# Side-chain changes in a minibinder against FabZ

The target is the 3-hydroxyacyl-[acyl-carrier-protein] dehydratase FabZ from Fibrobacteraceae.

Target sequence: MSLLESLPKPEKEGAIVDFAGILELLPHRYPFLLVDKVISLDEETKTIVCQKNVSFNEPFFSGHFPQEPVMPGVLQVEAMAQAGCVMMYLLHEENKDKRPAFMGVDNCRFRKPVRPGDILTIEATETRYRRGLGTLNARVSVDGVLVSECTIMAMMV

Starting binder, 64 residues: SEIERKLRRLGRHTGVPAMLLADAYRRIEEGAPDDELRERFGMSKEELEAQMRWAFEAVERLER

The predicted pose of the binder on its target:
């Protein structure tokens, strides 16, 4: 039985892993768990698509900023990294008892602000994987428009 | 330094923000120009410093 098959089955159409499954895969918790569900995983292209809904009641809007709420860029990178880690668990099941560690980031771009009401589509592609170390190209879009992107290195330890 | 202490404190709550901002801070202290910071982090020195201030305040709120 694959790891994906062992997760709680999603209750609604439009996801292959719902939030119950995310809680089983990722160690992150409130207020820093930033992936709500997995939409798709393509094993041939090694590409995951995840979703995060952004509401005004998110704790990261406190102080960022009182006159114009925007999601902090560093948390967009965190969300992309978490999506990548979900993919690394699903593609490389030998890591099921390991924890993700952020190893680095490069080529970050923040092209448009993320605001309350946005639904983030988080896409990560594994471009290299060796001995638990993955290199990922990741991006966030809102309504089909690219808002941020980066290259992430993450390791299962 | 006080910023390094705050970055370690942030690291108890987050991985990516703490590691990213620690790397950025080190490069800023070494005199990295804005074009180098933008190439790697997508942010200027001023923007990275604002992210640090926000993050440190966020940790204080969580720990109250």
């Amino acid at each position: 039985m694959s790891l994906l098959e062992s997760l709680p089955k999603p209750e609604k159409e439009g996801a292959i892993v719902d939030f119950a499954g995310i809680l089983e895969l990722l160690p992150h918790r409130y207020p820093f768990l930033l992936v709500d569900k997995v939409i798709s995983l393509d094993e041939e292209t090694k590409t995951i698509v995840c979703q995060k809904n952004v509401s005004f009641n998110e704790p990261f809007f406190s102080g960022h900023f009182p006159q114009e709420p925007v999601m902090p860029g560093v948390l967009q990178v965190e969300a992309m990294a978490q999506a990548g880690c979900v993919m690394m668990y699903l593609l490389h099941e030998e890591n099921k008892d390991k924890r993700p560690a952020f190893m680095g980031v490069d080529n970050c771009r923040f092209r448009k602000p993320v605001r309350p009401g946005d639904i983030l589509t988080i896409e990560a592609t594994e471009t290299r994987y060796r001995r638990g170390l993955g290199t990922l190209n990741a991006r966030v879009s809102v309504d089909g428009v690219l808002v941020s992107e980066c290259t992430i290195m993450a390791m299962m330890v | 330094s006080e910023i390094e202490r705050k970055l370690r404190r942030l690291g108890r709550h987050t991985g990516v923000p703490a590691m990213l901002l620690a790397d950025a801070y080190r490069r800023i202290e070494e005199g990295a120009p804005d074009d180098e910071l933008r190439e790697r982090f997508g942010m200027s020195k001023e923007e990275l410093e604002a992210q640090m201030r926000w993050a440190f305040e966020a940790v204080e709120r969580l720990e109250r």

All structures and binding changes described here are computational predictions, not laboratory measurements.

## The binder's third and fourth helices

Round 1 makes two changes in the binder's fourth helix, E47->Q and Q51->L, and predicted binding is greatly reduced. Binder E47 has no stable contact, but Q51 lies against target V74 and hydrogen-bonds to its backbone and to target H64. Leucine cannot make those bonds, although the variant's placement is too uncertain to show which change matters. The starting design remains the baseline.

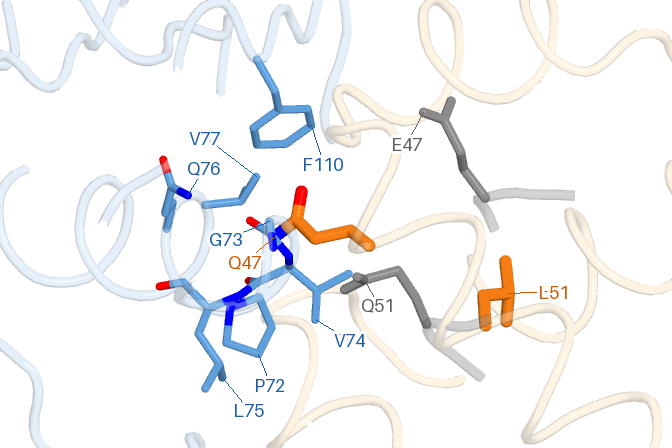
Changes Q51->L and E47->Q overlaid on the earlier pose near target P72, V74 and L75, with old side chains gray, new ones orange and target residues blue. The close-ups each come from a single predicted structure, whose polar contacts are dashed; only those that persist from model to model count as bonds in the text.

Round 2 tries K45->R in the same helix, and predicted binding falls sharply. Neither side chain holds a steady contact. Elsewhere, binder L10 and W54 reach target F32 and binder M43 reaches target V74, while the backbones of binder R38, E39 and R40 lose hydrogen bonds to target R109 or N107. The effect appears indirect, and K45 stays.

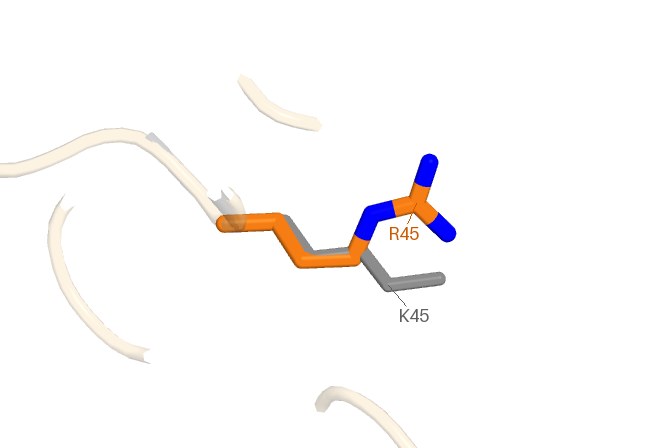
The K45->R change, with the old binder overlaid on the new pose and no target residue near enough to draw.

In round 3, R40->N and L62->A together greatly reduce predicted binding. Binder R40, in the third helix, rests against target D106 and forms backbone hydrogen bonds with N107 and C108. Binder L62, near the C-terminus, covers target P31 and F32. Both replacements are shorter and may give up useful surface, but the variant cannot be positioned reliably and is discarded.

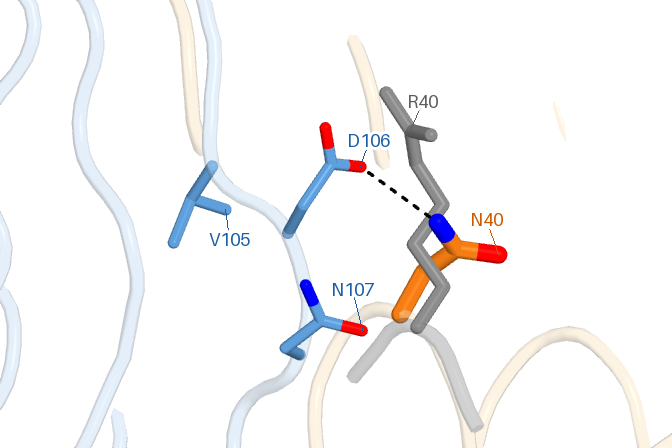
The R40->N change beside target V105, D106 and N107.

Round 4 pairs E49->R with Q51->L, and predicted binding is improved. Binder position 49 makes no lasting contact before or after. L51 gives up the glutamine's hydrogen bonds and settles against target P72, V74 and L75, a nonpolar patch that plausibly suits leucine. The binder also shifts: its L10 meets target F32, its F41 meets V74 and its T14 hydrogen-bonds to E78, while its L21 leaves V74 and its R38 and E39 lose their backbone bonds to R109.

Since Q51->L also appears in round 1, its value seems to depend on the accompanying change. Both E49->R and Q51->L enter the baseline.

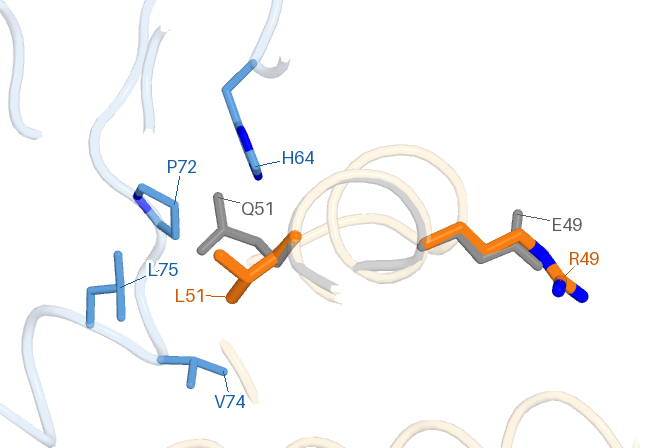
Changes Q51->L and E49->R near target H64, P72, V74 and L75, with the old binder overlaid on the new pose.

## The nonpolar face and its margins

With L20->M and W54->L in round 5, predicted binding is heavily reduced. Binder L20, in the second helix, sits against target V74 and V77. Binder W54, in the fourth, spans target P31, F32, P59 and F60 and hydrogen-bonds to the P59 backbone. Leucine lacks both the broad ring and its NH donor, a plausible cost, though the pair has no dependable pose to confirm it and is dropped.

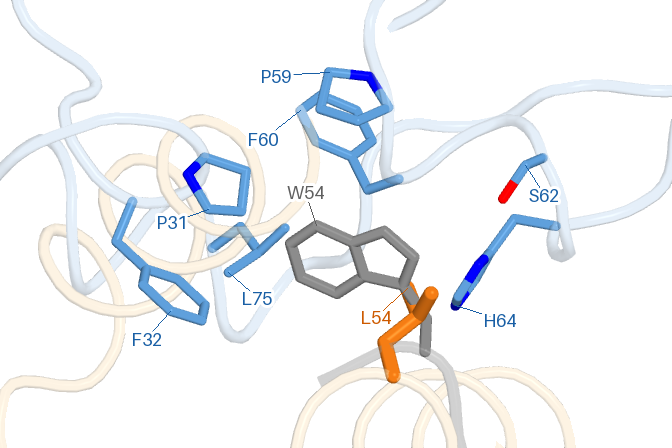
The W54->L change overlaid on the earlier pose among target P31, F32, P59 and F60.

Round 6 introduces K6->A and M19->Q, bringing a large reduction in predicted binding. Binder K6, in the first helix, has no persistent contact, whereas M19, in the second, lies along target strand residues F102 and M103. A polar amide may suit that surface less well than methionine. The variant's position is unresolved, and neither change is kept.

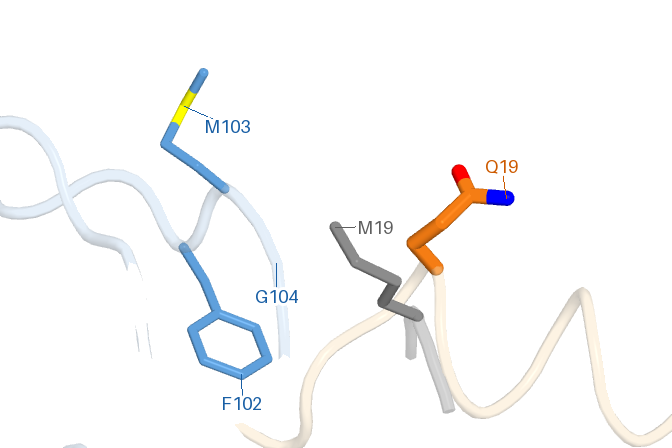
The M19->Q change beside target F102, M103 and G104.

Round 7 tests R38->K alone, and predicted binding is again much reduced. This third-helix arginine only grazes target F110, and lysine keeps the charge without any steady contact. Binder F41 also loses target V74, which may contribute, but the contacts explain little of so large an effect. R38 is retained.

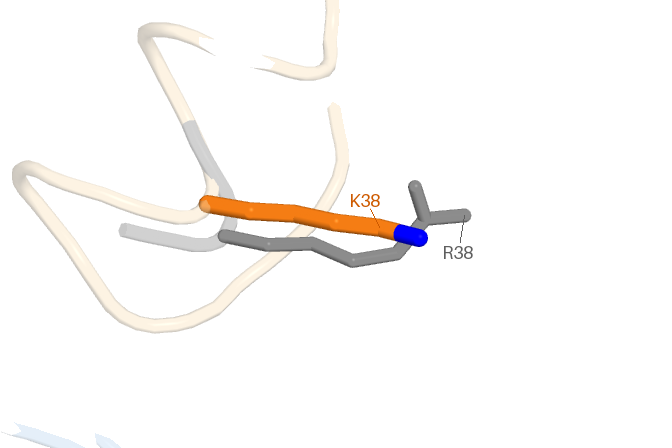
The R38->K change, with no target residue close enough to appear.

Combining E46->A with L51->Y in round 8 reduces predicted binding substantially. Binder E46, early in the fourth helix, leans on target F65, which alanine scarcely reaches. Y51 still meets target P72, V74 and L75, but its bulk may displace neighbors: binder F41, M43 and A58 lose target V74, G73 and P31, respectively. Binder V16 and M19 gain target V105 and G104, evidently without compensating, and the baseline stands.

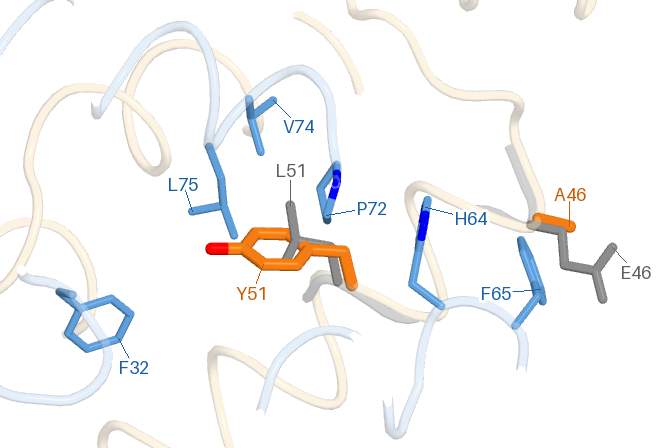
Changes L51->Y and E46->A near target F65, P72, V74 and L75.

Round 9 makes L48->F and L62->F, and predicted binding drops steeply. In the fourth helix, binder L48 only brushes target V74, while L62 rests on target F32. Larger rings might be hard to accommodate, but without a credible model of the complex neither can be singled out. Both leucines remain.

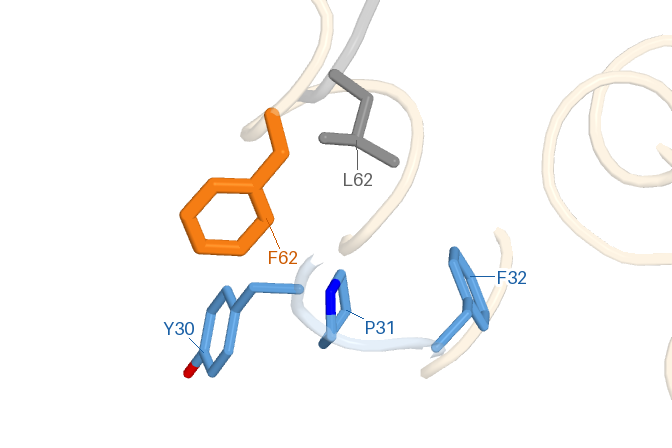
The L62->F change beside target Y30, P31 and F32.

For A50->T with W54->F in round 10, predicted binding is greatly reduced. Binder A50 hardly reaches target G63, whereas T50 contacts both G63 and H64. F54 keeps target P31, P59 and F60 but loses F32 and the hydrogen bond to P59, and binder V59 also leaves F32. The pair is rejected. Together with round 5, this suggests that tryptophan's size and donor matter, although neither round isolates them.

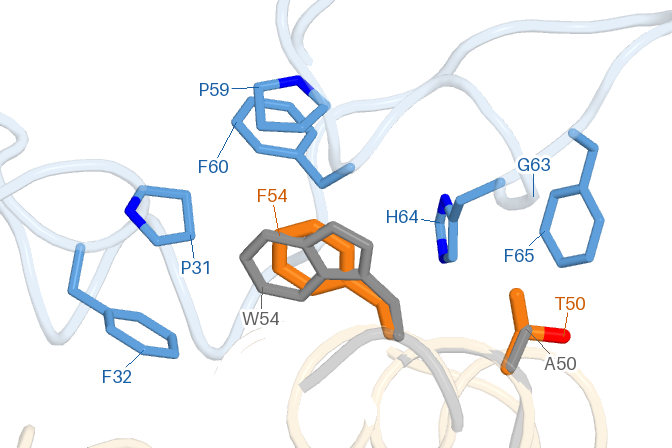
Changes W54->F and A50->T near target P31, F32, P59, F60, G63 and H64.

## Contacts with the target's loops

Round 11 combines E46->A and L62->N, with a severe reduction in predicted binding. The original binder side chains touch target F65 and F32, respectively, and the variant has no trustworthy placement. E46->A is shared with round 8, so shortening this side chain may be costly, but it is never tested alone. Neither change is adopted.

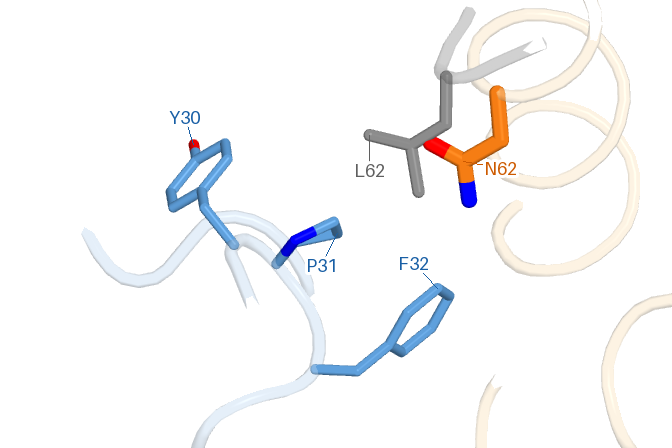
The L62->N change overlaid on the earlier pose near target Y30, P31 and F32.

Round 12 reverses two charges through E39->K and E46->R, and predicted binding is much reduced. Binder E39, in the third helix, only skims target C108 and F110, while E46 adjoins target F65. The added positive charge could disturb the binder or its approach, but the pose is too uncertain to tell. Both glutamates stay.

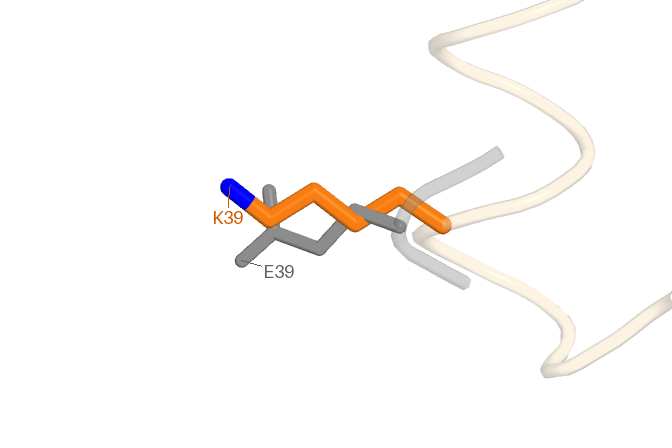
The E39->K change overlaid on the earlier pose, with no target residue within drawing range.

A large reduction in predicted binding follows T14->Y and A50->T in round 13. Binder T14, in the loop after the first helix, touches target F32 and hydrogen-bonds to target E78, and tyrosine may be too large for that space. However, the variant is not reliably docked, and A50->T, at the margin near target G63, also features in round 10. The baseline keeps T14 and A50.

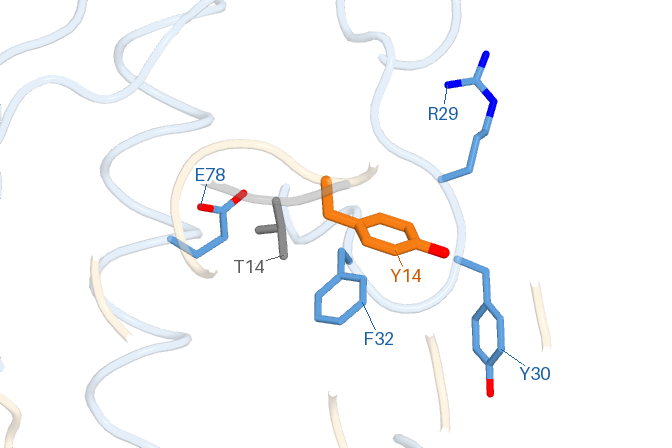
The T14->Y change near target R29, Y30, F32 and E78.

In round 14, L20->Q and L48->K sharply reduce predicted binding. Binder L20 contacts target V74 and V77, and L48 lies at the fringe of V74. Bringing an amide and a charge toward these valines is probably unfavorable, though no clear binding arrangement emerges. The changes are set aside.

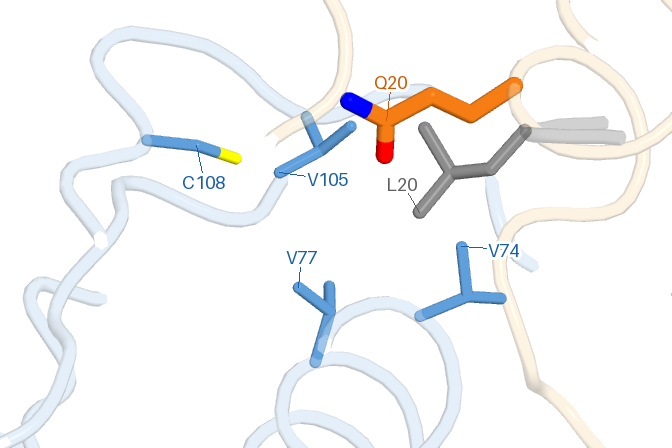
The L20->Q change overlaid on the earlier pose near target V74, V77, V105 and C108.

Round 15 tries G42->L with L62->Y, and predicted binding is greatly reduced. Binder G42, in the loop between the third and fourth helices, lightly touches target G73 and F110, while L62 contacts target F32. Glycine permits backbone angles that leucine disfavors, so the turn may be strained. The uncertain pose leaves this open, and the pair is not retained.

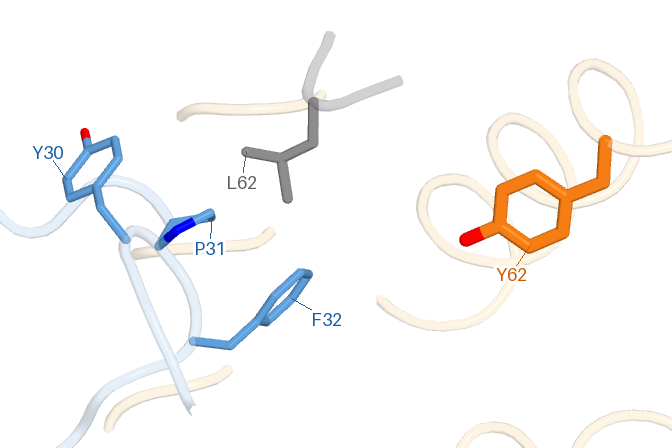
The L62->Y change overlaid on the earlier pose beside target Y30, P31 and F32.

## The binder's first loop and the surface around target F32

Round 16 makes the single change G15->S, and predicted binding is improved. Both residues, in the binder's first loop, make only glancing contact with target F102. The contacts do not explain the gain, though serine may help by making the loop less flexible. S15 joins the baseline.

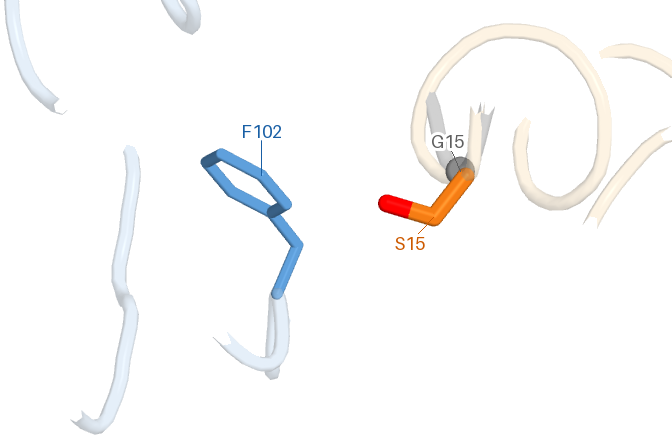
The G15->S change beside target F102.

Predicted binding is improved in round 17 by H13->Y and P17->L. Binder Y13, ending the first helix, keeps the histidine's contact with target F32. At the start of the second helix, P17 touches target V74 and E78, whereas L17 reaches F32, V74 and L75 and makes a backbone hydrogen bond to E78. Leucine has the backbone NH that proline lacks, which may explain part of the gain, though the changes are not separated.

Binder S15 now contacts target F102 more fully and hydrogen-bonds to H28 and, through its backbone, to E78. Meanwhile binder T14 loses its bond to E78, M43 leaves target G73 and L51 leaves target V74. Both changes pass into the baseline.

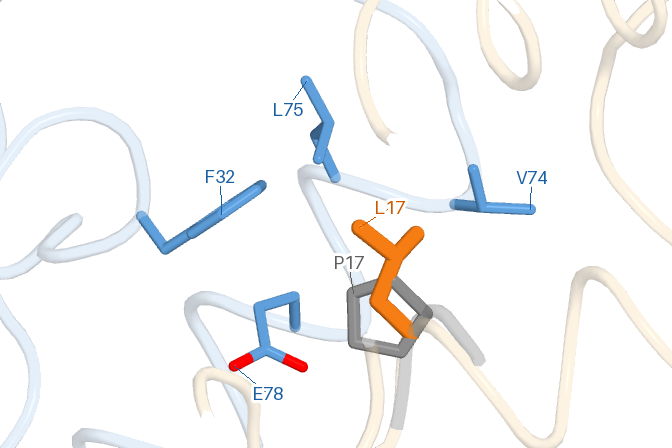
The P17->L change among target F32, V74, L75 and E78.

Round 18 tests L62->E, and predicted binding is essentially unchanged. Binder L62 rests on target F32, while glutamate only grazes Y30 and P31. That leucine contact thus seems dispensable here, which cautions against blaming position 62 for the earlier paired losses. The baseline keeps L62.

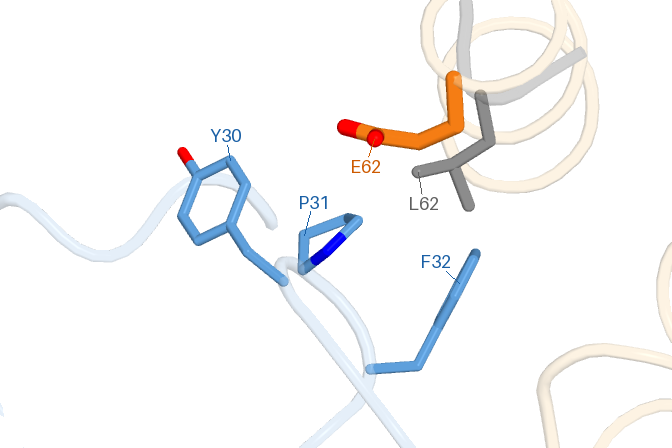
The L62->E change near target Y30, P31 and F32.

## What the target favors

The best design is the baseline from round 17, carrying H13->Y, G15->S, P17->L, E49->R and Q51->L. Its predicted binding is greatly improved over the start, and its interface is modelled with confidence.

Final binder: SEIERKLRRLGRYTSVLAMLLADAYRRIEEGAPDDELRERFGMSKEELRALMRWAFEAVERLER

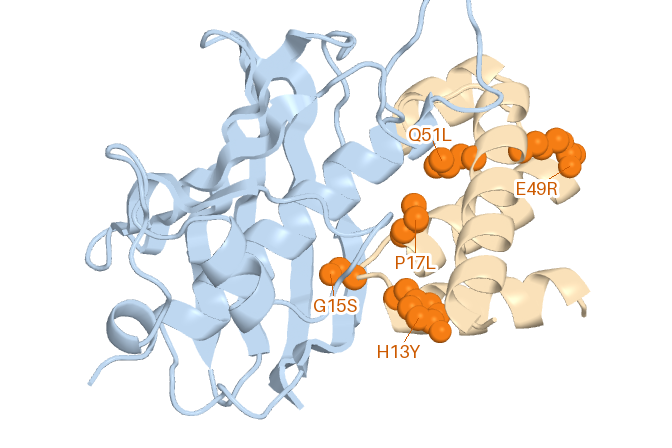
The final complex, with the target pale blue, the binder pale orange and side chains that differ from the start as orange spheres.

The predictions favor a largely nonpolar interface. Target F32 is surrounded by binder L10, Y13, T14, L17, W54, A58, V59 and L62, with tryptophan at 54 also covering target P31, P59 and F60 and bonding to the P59 backbone. The target patch of P72, V74, L75 and V77 takes leucines at binder positions 17, 20 and 51, supported by F41 and M43. Binder V16 and M19 supply nonpolar contact with the target strand from F102 to V105.

The favored polar contacts center on the binder's first loop: a serine at 15 bonds to target H28, and the backbone of residues 15 to 17 bonds to target E78. Binder E46 and E47 lie against target F65, and R49 is retained without a steady contact.

Although paired changes leave individual causes uncertain, the predictions argue against smaller residues at binder 54, polar ones at 19 or 20, bulky ones at 14, 42 or 51, and replacement of E46. Even the conservative changes R38->K and K45->R are disfavored in the designs where they are tried, whereas position 62 tolerates glutamate in the final design.